The target is the bacterial large ribosomal subunit protein bL21.

Target sequence: MYAVVETGGKQYRVQEGDSLVVERLDAPADGEVALERVLLVADGETCKVGTPVVDGARVVARVEKHLRGPKVTVFTYKAKKNQHRKLGHRQELTRLRIEKIEG

Starting minibinder sequence: GLRAKKRAARRAIRRLARKGEVLRAAMLPAMTREGLVLTVLVAVREPENRPGEVNAYFFVFKPDGSSSPSHFPVAEAEASRFVDVLERAGQ

Modelled complex:
């Protein structure tokens, strides 16, 4: 049994027990979250396909921790002023444990 | 509008046809609280697939003009069932 969920503008295929890193969610560490934008649920030969979401489906996950991705350099250029700007950026992320696929 | 989303979906399918053999495709428009959404499912056989597997491509074209593409390998019969469900929903 697996589901496809959408969070942070990205889609993930998940099964119960999976560890998943997504865009930062507003929930405390060790807290429970529900991912309610479920696009597909597949269970053996049965399936539900979202139109756009599978009504009544959700994925229950536990927040393991919040983390920051690797530091990357964002380079910008303003042609009008002939300027260069080097920015450090680290993406805010949340690691989840998938506990239950409902629906 | 729906015409623009259908054009974007057809472009995506044409791009996939250059990568592999498009076996099945279905589109379903739906009106949501946030506006019109077009859901598109495409089954594509690509050179890297194992025998009996295809890639299922899943696109959701949203009212703000964005899309949420994903794809993953599945058994051909499973992809066919996904397309069948989407087609049935449009009846």
């Amino acid at each position: 049994m697996y589901a496809v969920v959408e969070t942070g503008g990205k889609q993930y295929r998940v099964q119960e027990g999976d560890s998943l890193v997504v865009e930062r969610l507003d929930a405390p560490a060790d807290g429970e979250v529900a991912l309610e934008r479920v696009l597909l649920v597949a269970d053996g030969e049965t399936c539900k396909v979202g139109t756009p979401v599978v009504d009544g489906a959700r994925v229950v996950a536990r927040v393991e921790k919040h983390l920051r991705g690797p530091k990357v350099t964002v380079f910008t250029y303003k042609a009008k002023k002939n300027q260069h700007r080097k920015l450090g950026h680290r993406q805010e992320l949340t690691r989840l444990r998938i506990e239950k696929i409902e629906g | 509008g729906l015409r623009a989303k259908k054009r974007a979906a057809r472009r995506a399918i044409r791009r996939l046809a250059r990568k592999g053999e498009v076996l099945r495709a279905a589109m379903l428009p739906a009106m949501t609280r946030e506006g019109l959404v077009l859901t598109v499912l495409v089954a594509v056989r690509e050179p890297e697939n194992r025998p009996g597997e295809v890639n299922a491509y899943f696109f959701v074209f949203k009212p703000d003009g964005s899309s949420s593409p994903s794809h993953f390998p599945v058994a051909e019969a499973e992809a066919s069932r996904f397309v069948d469900v989407l087609e049935r929903a449009g009846q």

Every structure and binding outcome here is a computer prediction, not a measurement.

Q: The first mutant is F58→L, in the binder's third strand, where phenylalanine rests against the target's L39 and V49. What does a smaller hydrophobic side chain do here?

A: It is predicted to improve binding, and this mutant becomes the running best. Leucine keeps L39 but gives up V49, and binder S70 loses a backbone hydrogen bond to target Q11. Those losses do not explain the gain; perhaps leucine simply fits more easily.

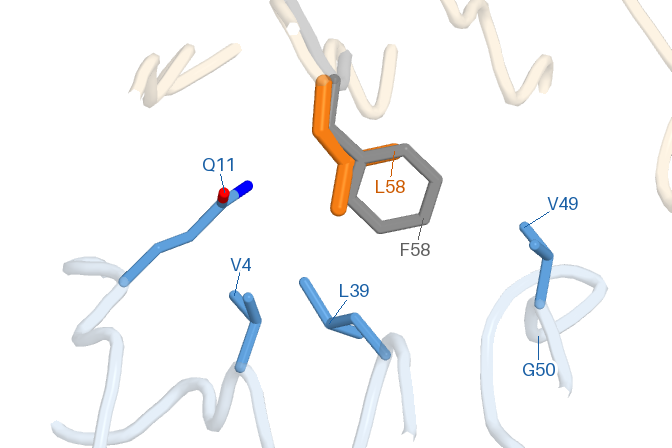
F58→L near target L39 and V49, with the old side chain gray, the new one orange and target residues blue. The close-ups each come from a single predicted structure, whose polar contacts are dashed; a bond that most other predictions lack is treated as absent in the text.

Q: Binder V74, in the fourth strand, only grazes the target's Y2. How much does the extra carbon of V74→I matter?

A: The mutant is expected to be a much weaker binder. It cannot be placed reliably on the target, so there are no new contacts to read. One possibility is that this position has little spare room.

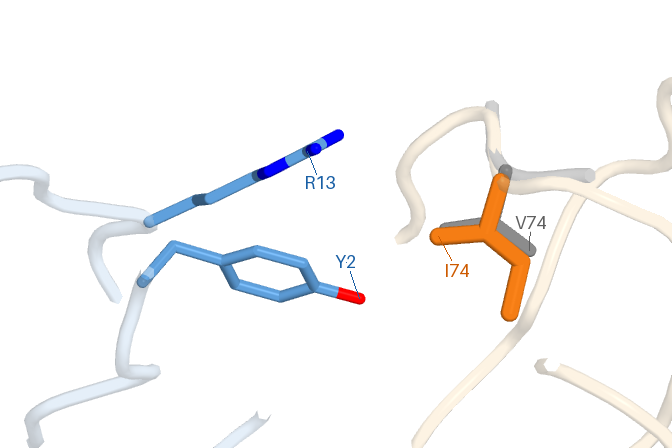
V74→I beside target Y2 and R13.

Q: What about combining L58→I, F72→Y, E78→W and R81→M? Binder L58 touches target L39, and F72, in the fourth strand, lies against target Y2, V4 and R13. From the binder's second helix, E78 hydrogen-bonds to target Y2, and R81 to the backbone of target G44 and E45.

A: Together they are predicted to impair binding severely, leaving no trustworthy model of the complex. Giving up the helix's hydrogen bonds may contribute, but no single substitution can be blamed.

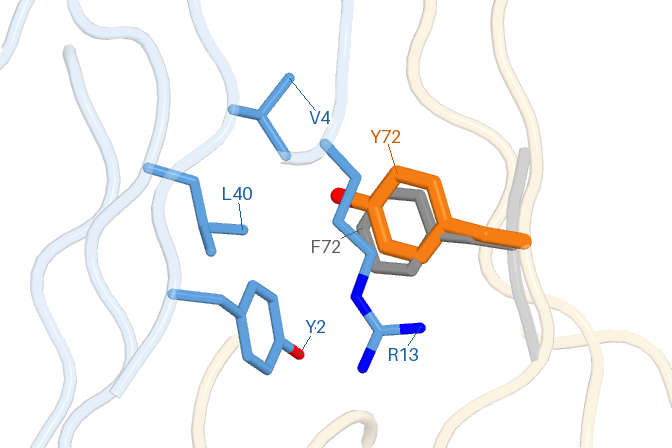
F72→Y, overlaid on the earlier design's pose, among target Y2, V4, R13 and L40.

Q: Back at binder V74 and its faint contact with target Y2, what happens with V74→L, which branches farther from the backbone?

A: Leucine, too, is expected to reduce affinity sharply, and the binder's placement is again uncertain. Isoleucine and leucine differ in shape but are both larger than valine, which suggests that size is the difficulty.

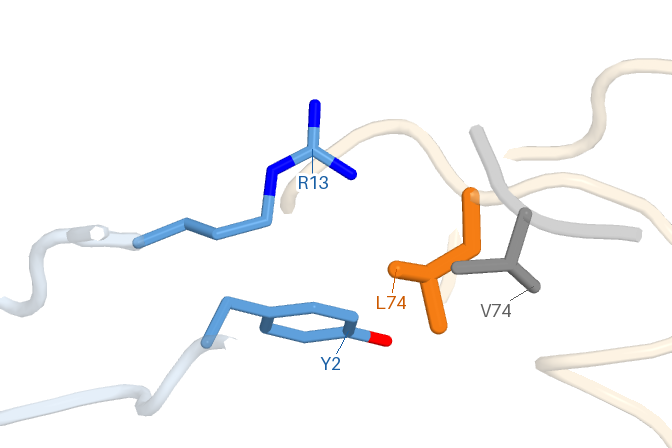
V74→L beside target Y2 and R13.

Q: Near the end of the binder's second helix, A89 brushes the target's T51. What comes of adding a hydroxyl and a little bulk with A89→T?

A: Predicted binding is about the same, and the running best stands. Threonine touches T51 just as lightly, so this position seems peripheral. Elsewhere, binder V85 gains contact with target C47, while binder T32 and F82 lose target P52 and V49, respectively.

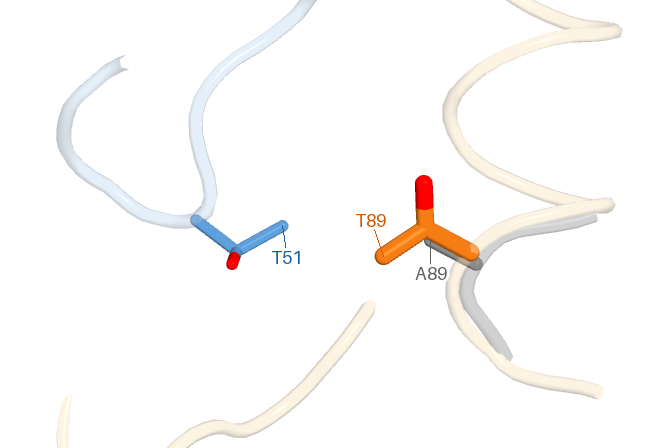
A89→T next to target T51.

Q: Binder V37, in the second strand, leans on target P52, and binder K62, in the third, forms a salt bridge with target E6. How do V37→I and K62→N fare together?

A: A far weaker binder is expected, with no dependable bound arrangement. Neutral asparagine cannot keep the salt bridge, but the pair does not tell us whether that loss, the isoleucine or their combination is responsible.

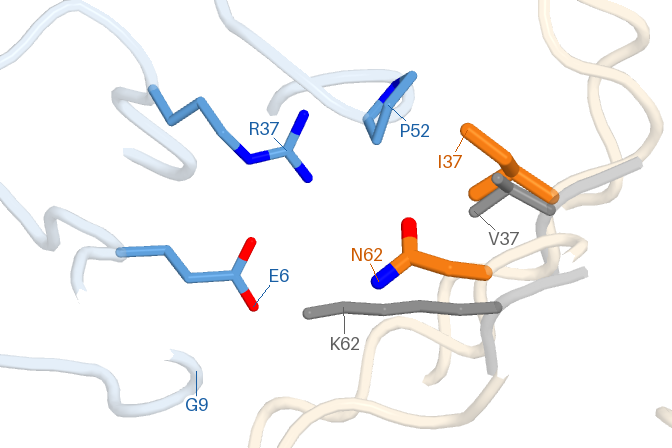
K62→N and V37→I with target E6, G9, R37 and P52.

Q: Consider L41→Y, L58→F, E78→L and A89→I. Binder L41, in the second strand, skims target L40 and V49. Binder L58 meets target L39, E78 hydrogen-bonds to target Y2, and A89 just reaches target T51. What does this set do?

A: It is predicted to impair binding greatly, and its contacts cannot be assigned with confidence. It undoes the favorable substitution at 58 and removes a hydrogen-bonding group at 78; either may matter, as may crowding from the larger side chains.

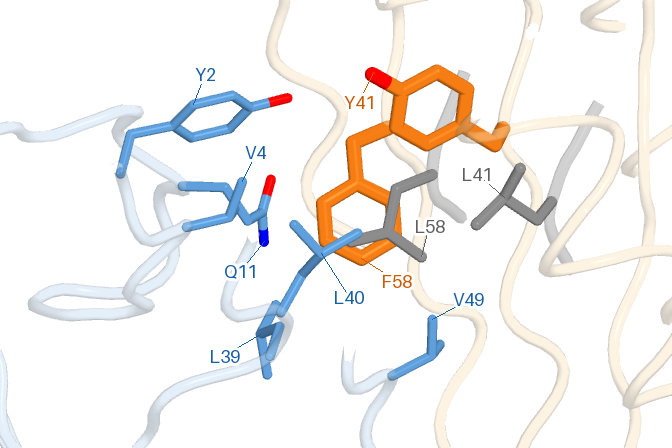
L58→F and L41→Y near target V4, L39, L40 and V49.

Q: In the binder's fourth strand, S70 sits against target Q11 and hydrogen-bonds to it. What follows when S70→I trades the hydroxyl for a branched hydrocarbon?

A: The substitution is expected to enhance affinity, and it joins the running best. Isoleucine loses the hydrogen bond but stays against Q11 and also reaches target V4 and Y12. The added nonpolar contact probably outweighs the lost bond, and isoleucine is generally well suited to strands.

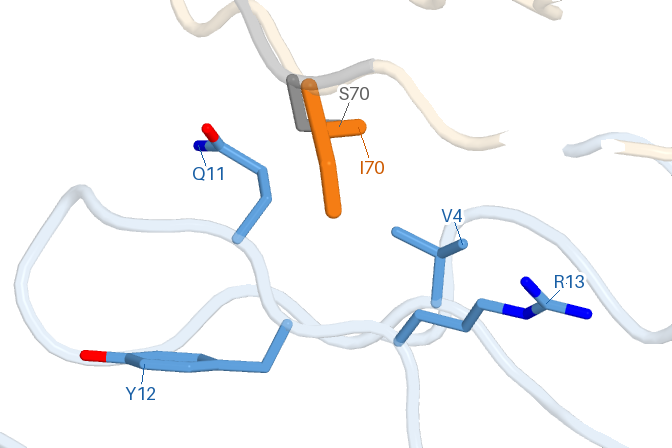
S70→I among target V4, Q11, Y12 and R13.

Q: Now take V37→M, F72→Y, E78→V and R81→V. Binder V37 contacts target P52, and F72 covers target Y2, V4 and R13. Binder E78 and R81 make their hydrogen bonds to target Y2 and the backbone of G44 and E45. Where does this mutant land?

A: It is expected to be a much weaker binder than the running best, and no credible complex emerges. Valines cannot supply those hydrogen bonds and tend to destabilize helices, a plausible cause that this combination cannot establish.

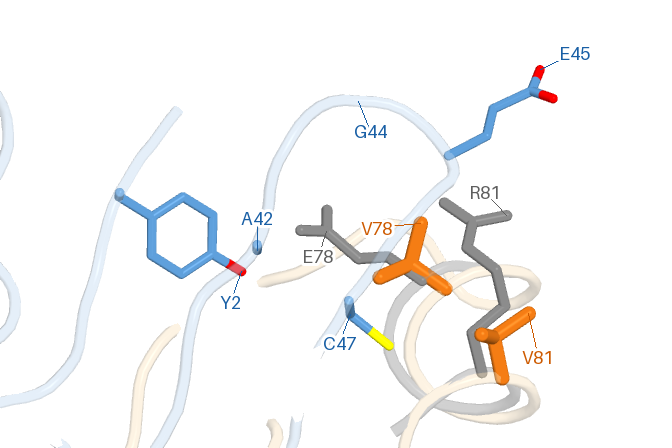
R81→V and E78→V, overlaid on the earlier design's pose, near target Y2, G44 and E45.

Q: Binder F82, in the second helix, nestles against target L40, A42 and C47, while V74 lies at the edge of target Y2. What if F82→R is paired with V74→I?

A: The pair is expected to reduce affinity steeply, and the binding geometry is unresolved. A charge seems ill suited to that nonpolar patch, but V74→I already carries a large penalty alone, so we learn little about arginine.

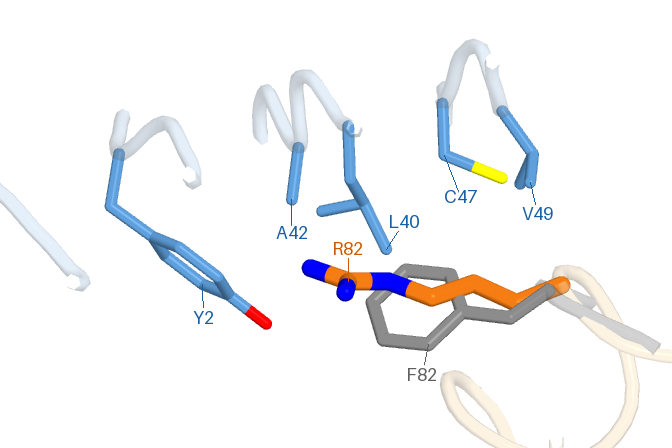
F82→R, overlaid on the earlier design's pose, near target L40, A42, C47 and V49.

Q: Binder V37 touches target P52, whereas A56, in the binder's third strand, has no consistent partner. What is the effect of enlarging both, with V37→Y and A56→L?

A: This mutant is predicted to improve binding, and both substitutions are carried forward. Tyrosine stays against P52, and leucine just reaches target L40. Binder A30 and F82 gain target T51 and V41, respectively, though R81 loses its hydrogen bond to target G44. Aromatic rings often stack well on proline, and leucine may fill a gap, but the credit cannot be divided.

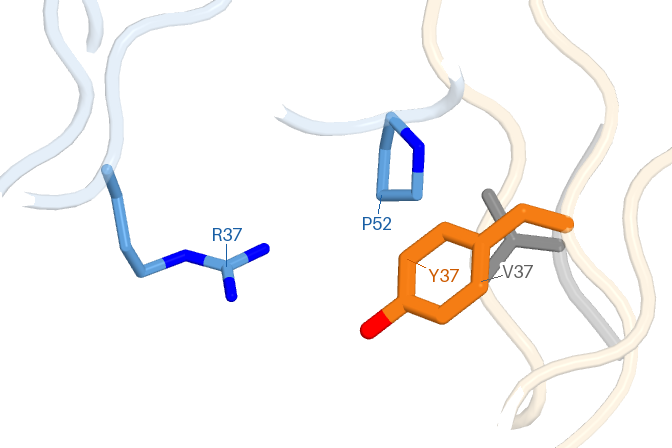
V37→Y with target R37 and P52.

Q: On the binder's second helix, V85 presses against target C47 and V49. What does trimming it with V85→A do?

A: Expected affinity hardly moves, so the running best keeps valine. Alanine only skims those residues, and binder F82 loses V49. Meanwhile binder L58, F82 and L86 pick up target L40, K48 and V49, respectively, which may compensate.

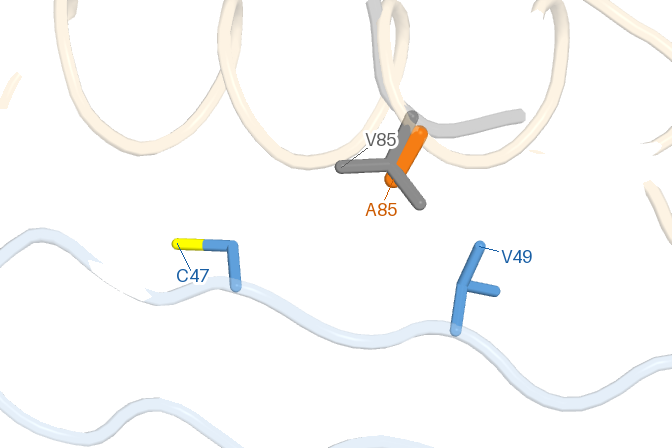
V85→A beside target C47 and V49.

Q: The ring of binder F72 spans target Y2, V4 and the positively charged R13. How does a negative charge, F72→D, compare?

A: It is predicted to impair binding heavily. Aspartate does form a salt bridge with R13, but it loses Y2 and V4. Apparently the charge pair cannot replace a broad ring covering nonpolar surface.

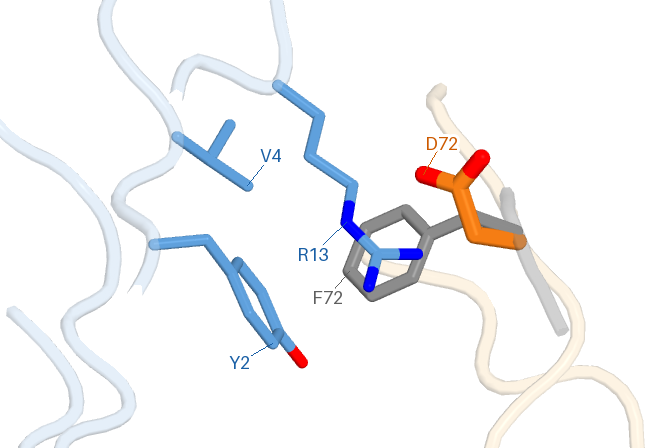
F72→D with target Y2, V4 and R13.

Q: Binder V60, in the third strand, makes only glancing contact with target L39 and P52. What does the longer reach of V60→L bring?

A: Predicted binding is essentially unchanged, and the substitution is not kept. Leucine settles against L39, and binder T32 regains target P52 while A30 loses target T51. These shifts may cancel.

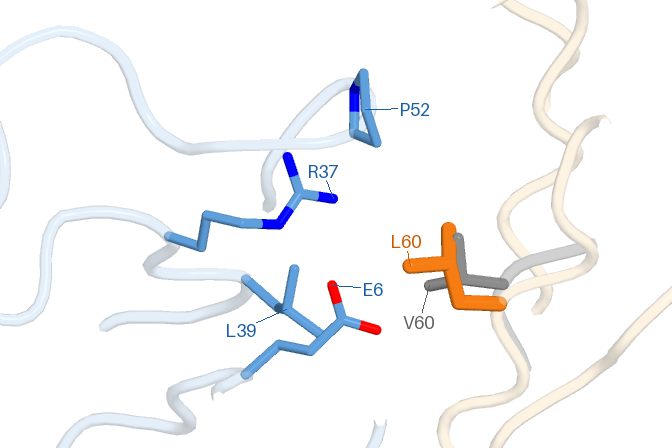
V60→L near target E6, R37, L39 and P52.

Q: Next come L28→A, P69→D, F72→W and F82→L. Binder L28, in the first strand, rests on target T51, and P69, in the fourth, grazes target Q11. Binder F72 covers target Y2, V4 and R13, and F82 meets target L40, V41, A42, C47 and V49. What is the net effect?

A: A stronger binder is expected, and all four enter the running best. Tryptophan keeps the old ring's partners, adds L40 and hydrogen-bonds to Y2. Leucine retains L40, C47 and V49, while alanine and aspartate touch their partners only lightly. Binder E34, in a loop, gains a salt bridge with target R37, and L58 reaches target V4 and Q11. Binder I70 loses V4, and R81 its hydrogen bond to target E45. The larger ring is an attractive explanation, but no mutant isolates it.

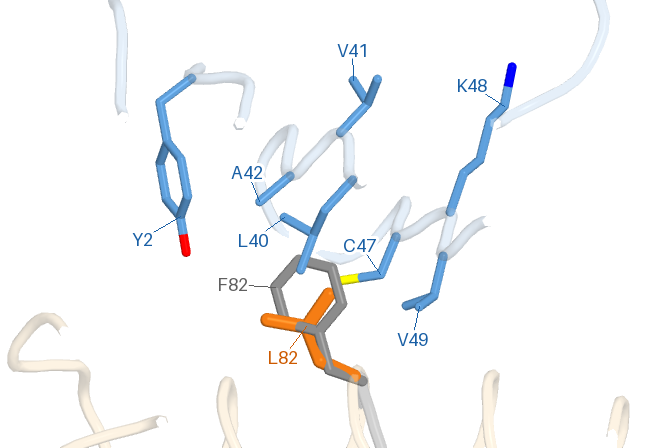
F82→L among target L40, V41, A42, C47 and V49.

Q: Binder W72 now contacts target Y2, V4, R13 and L40, and L82 contacts target L40, C47 and V49. What if both shrink, through W72→Y and L82→V?

A: The mutant is predicted to bind about as well, leaving the running best in place. Tyrosine loses L40 but still hydrogen-bonds to Y2, and valine keeps leucine's partners. Binder R81 recovers its hydrogen bond to target E45, while V85 loses C47. An aromatic at 72 and a hydrophobic residue at 82 seem to matter more than their exact sizes.

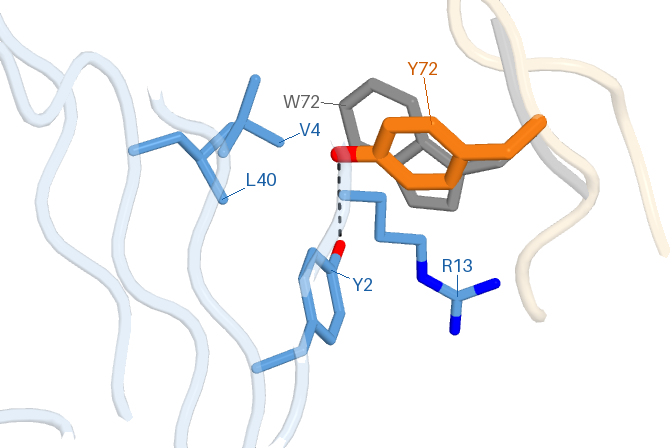
W72→Y with target Y2, V4, R13 and L40.

Q: In the binder's first strand, A30 lies against target T51; in its third, F59 brushes target Q11. How do A30→D and F59→I play out?

A: No real change in affinity is expected, and neither is retained. Aspartate adds a hydrogen bond to T51, isoleucine remains marginal to Q11, and binder L58 gains target L40. The new bond may only repay the cost of displacing water.

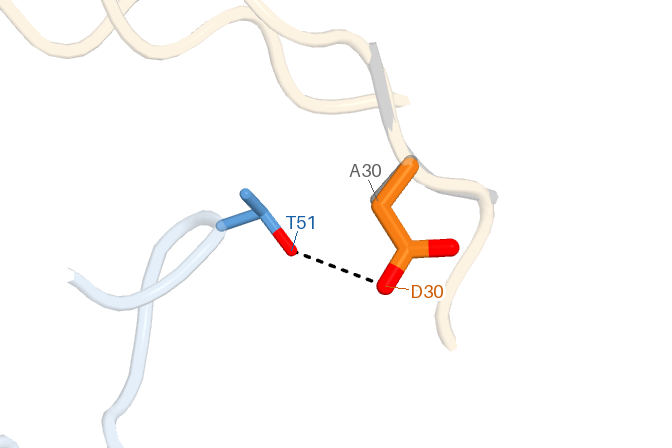
A30→D next to target T51.

Q: Suppose L41→Y, L58→Y, W72→E and V85→M arrive together. Binder L41 touches target V49, and L58 touches target V4, Q11 and L39. Binder W72 covers target Y2, V4, R13 and L40, and V85 meets target C47 and V49. What happens?

A: The combination is expected to reduce affinity drastically. Glutamate keeps only R13, and binder Y58 trades its former contacts for L40 and a backbone hydrogen bond to Q11. Binder Y41 and M85 keep their partners, but V60 loses target P52, and R81 loses target G44 and E45. The resemblance to F72→D points to the missing ring, though the other substitutions may contribute.

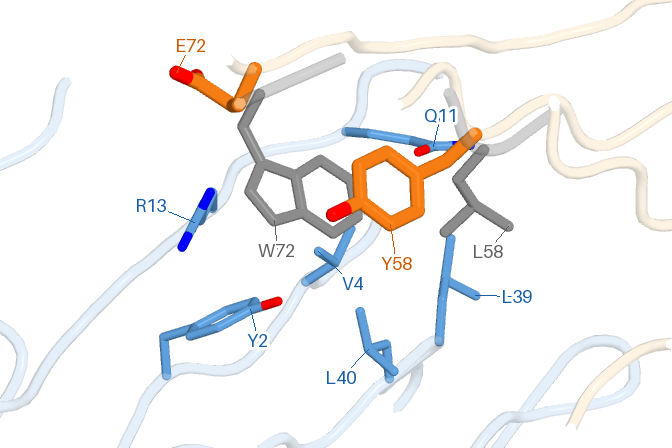
W72→E and L58→Y among target Y2, V4, Q11, R13, L39 and L40.

Q: Binder A28 scarcely reaches target T51, and K62 makes the salt bridge with target E6. What results from A28→Q together with the charge reversal K62→D?

A: Predicted binding stays roughly level, and the running best is unchanged. Glutamine rests against T51, while aspartate puts a negative charge near the negative E6. Either the salt bridge is worth little, or the new contact offsets its loss.

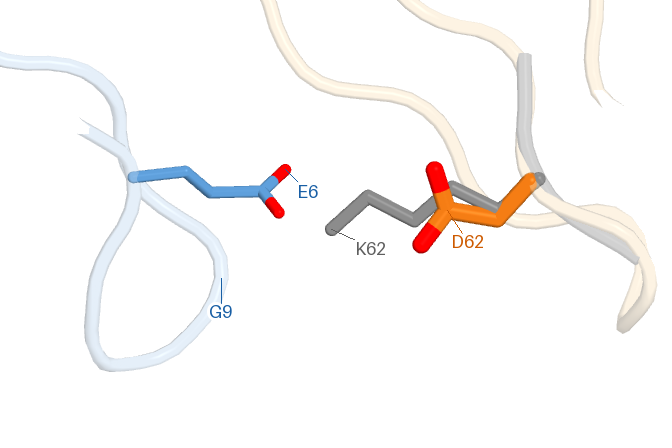
K62→D near target E6 and G9.

The overall best design carries L28→A, V37→Y, A56→L, F58→L, P69→D, S70→I, F72→W and F82→L. It is expected to be a far stronger binder than the start, and its interface is modelled with confidence.

Final sequence: GLRAKKRAARRAIRRLARKGEVLRAAMAPAMTREGLYLTVLVAVREPENRPGEVNLYLFVFKPDGSSSDIHWPVAEAEASRLVDVLERAGQ

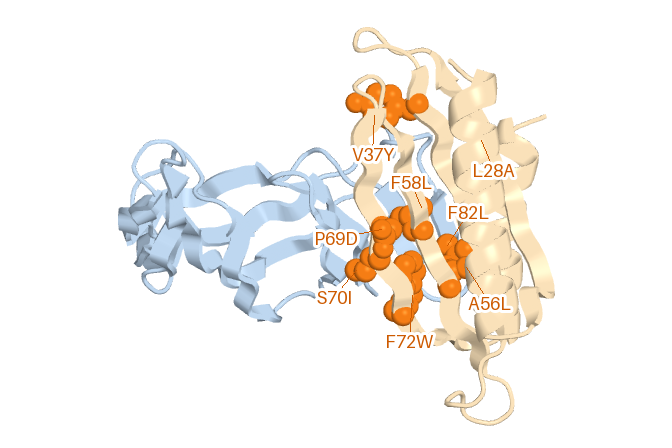
The final complex, with the target pale blue, the binder pale orange and side chains that differ from the start as orange spheres.

The predictions favor a binder that covers the target's strands with well-fitted nonpolar side chains. They favor an aromatic ring at binder position 72, over target Y2, V4 and R13; isoleucine rather than serine at 70, along target Q11 and Y12; and leucine rather than phenylalanine at 58, against target L39. A hydrophobic residue at 82 covers target L40, C47 and V49, with some freedom in size and support from binder L41, V85 and L86. Tyrosine at 37, on target P52, is favored in company with leucine at 56.

Polar contacts border this core: binder E78 with target Y2, R81 with the backbone of target G44, S68 with target E6 and Q11, E34 with target R37, and K62 with target E6. None is tested alone, and the K62 salt bridge can go in at least one combination, but every mutant replacing E78 is predicted to bind far more weakly, so keeping it is prudent. The clearest things to avoid are enlarging binder V74 and replacing the ring at 72 with an acidic side chain, even one that pairs with target R13.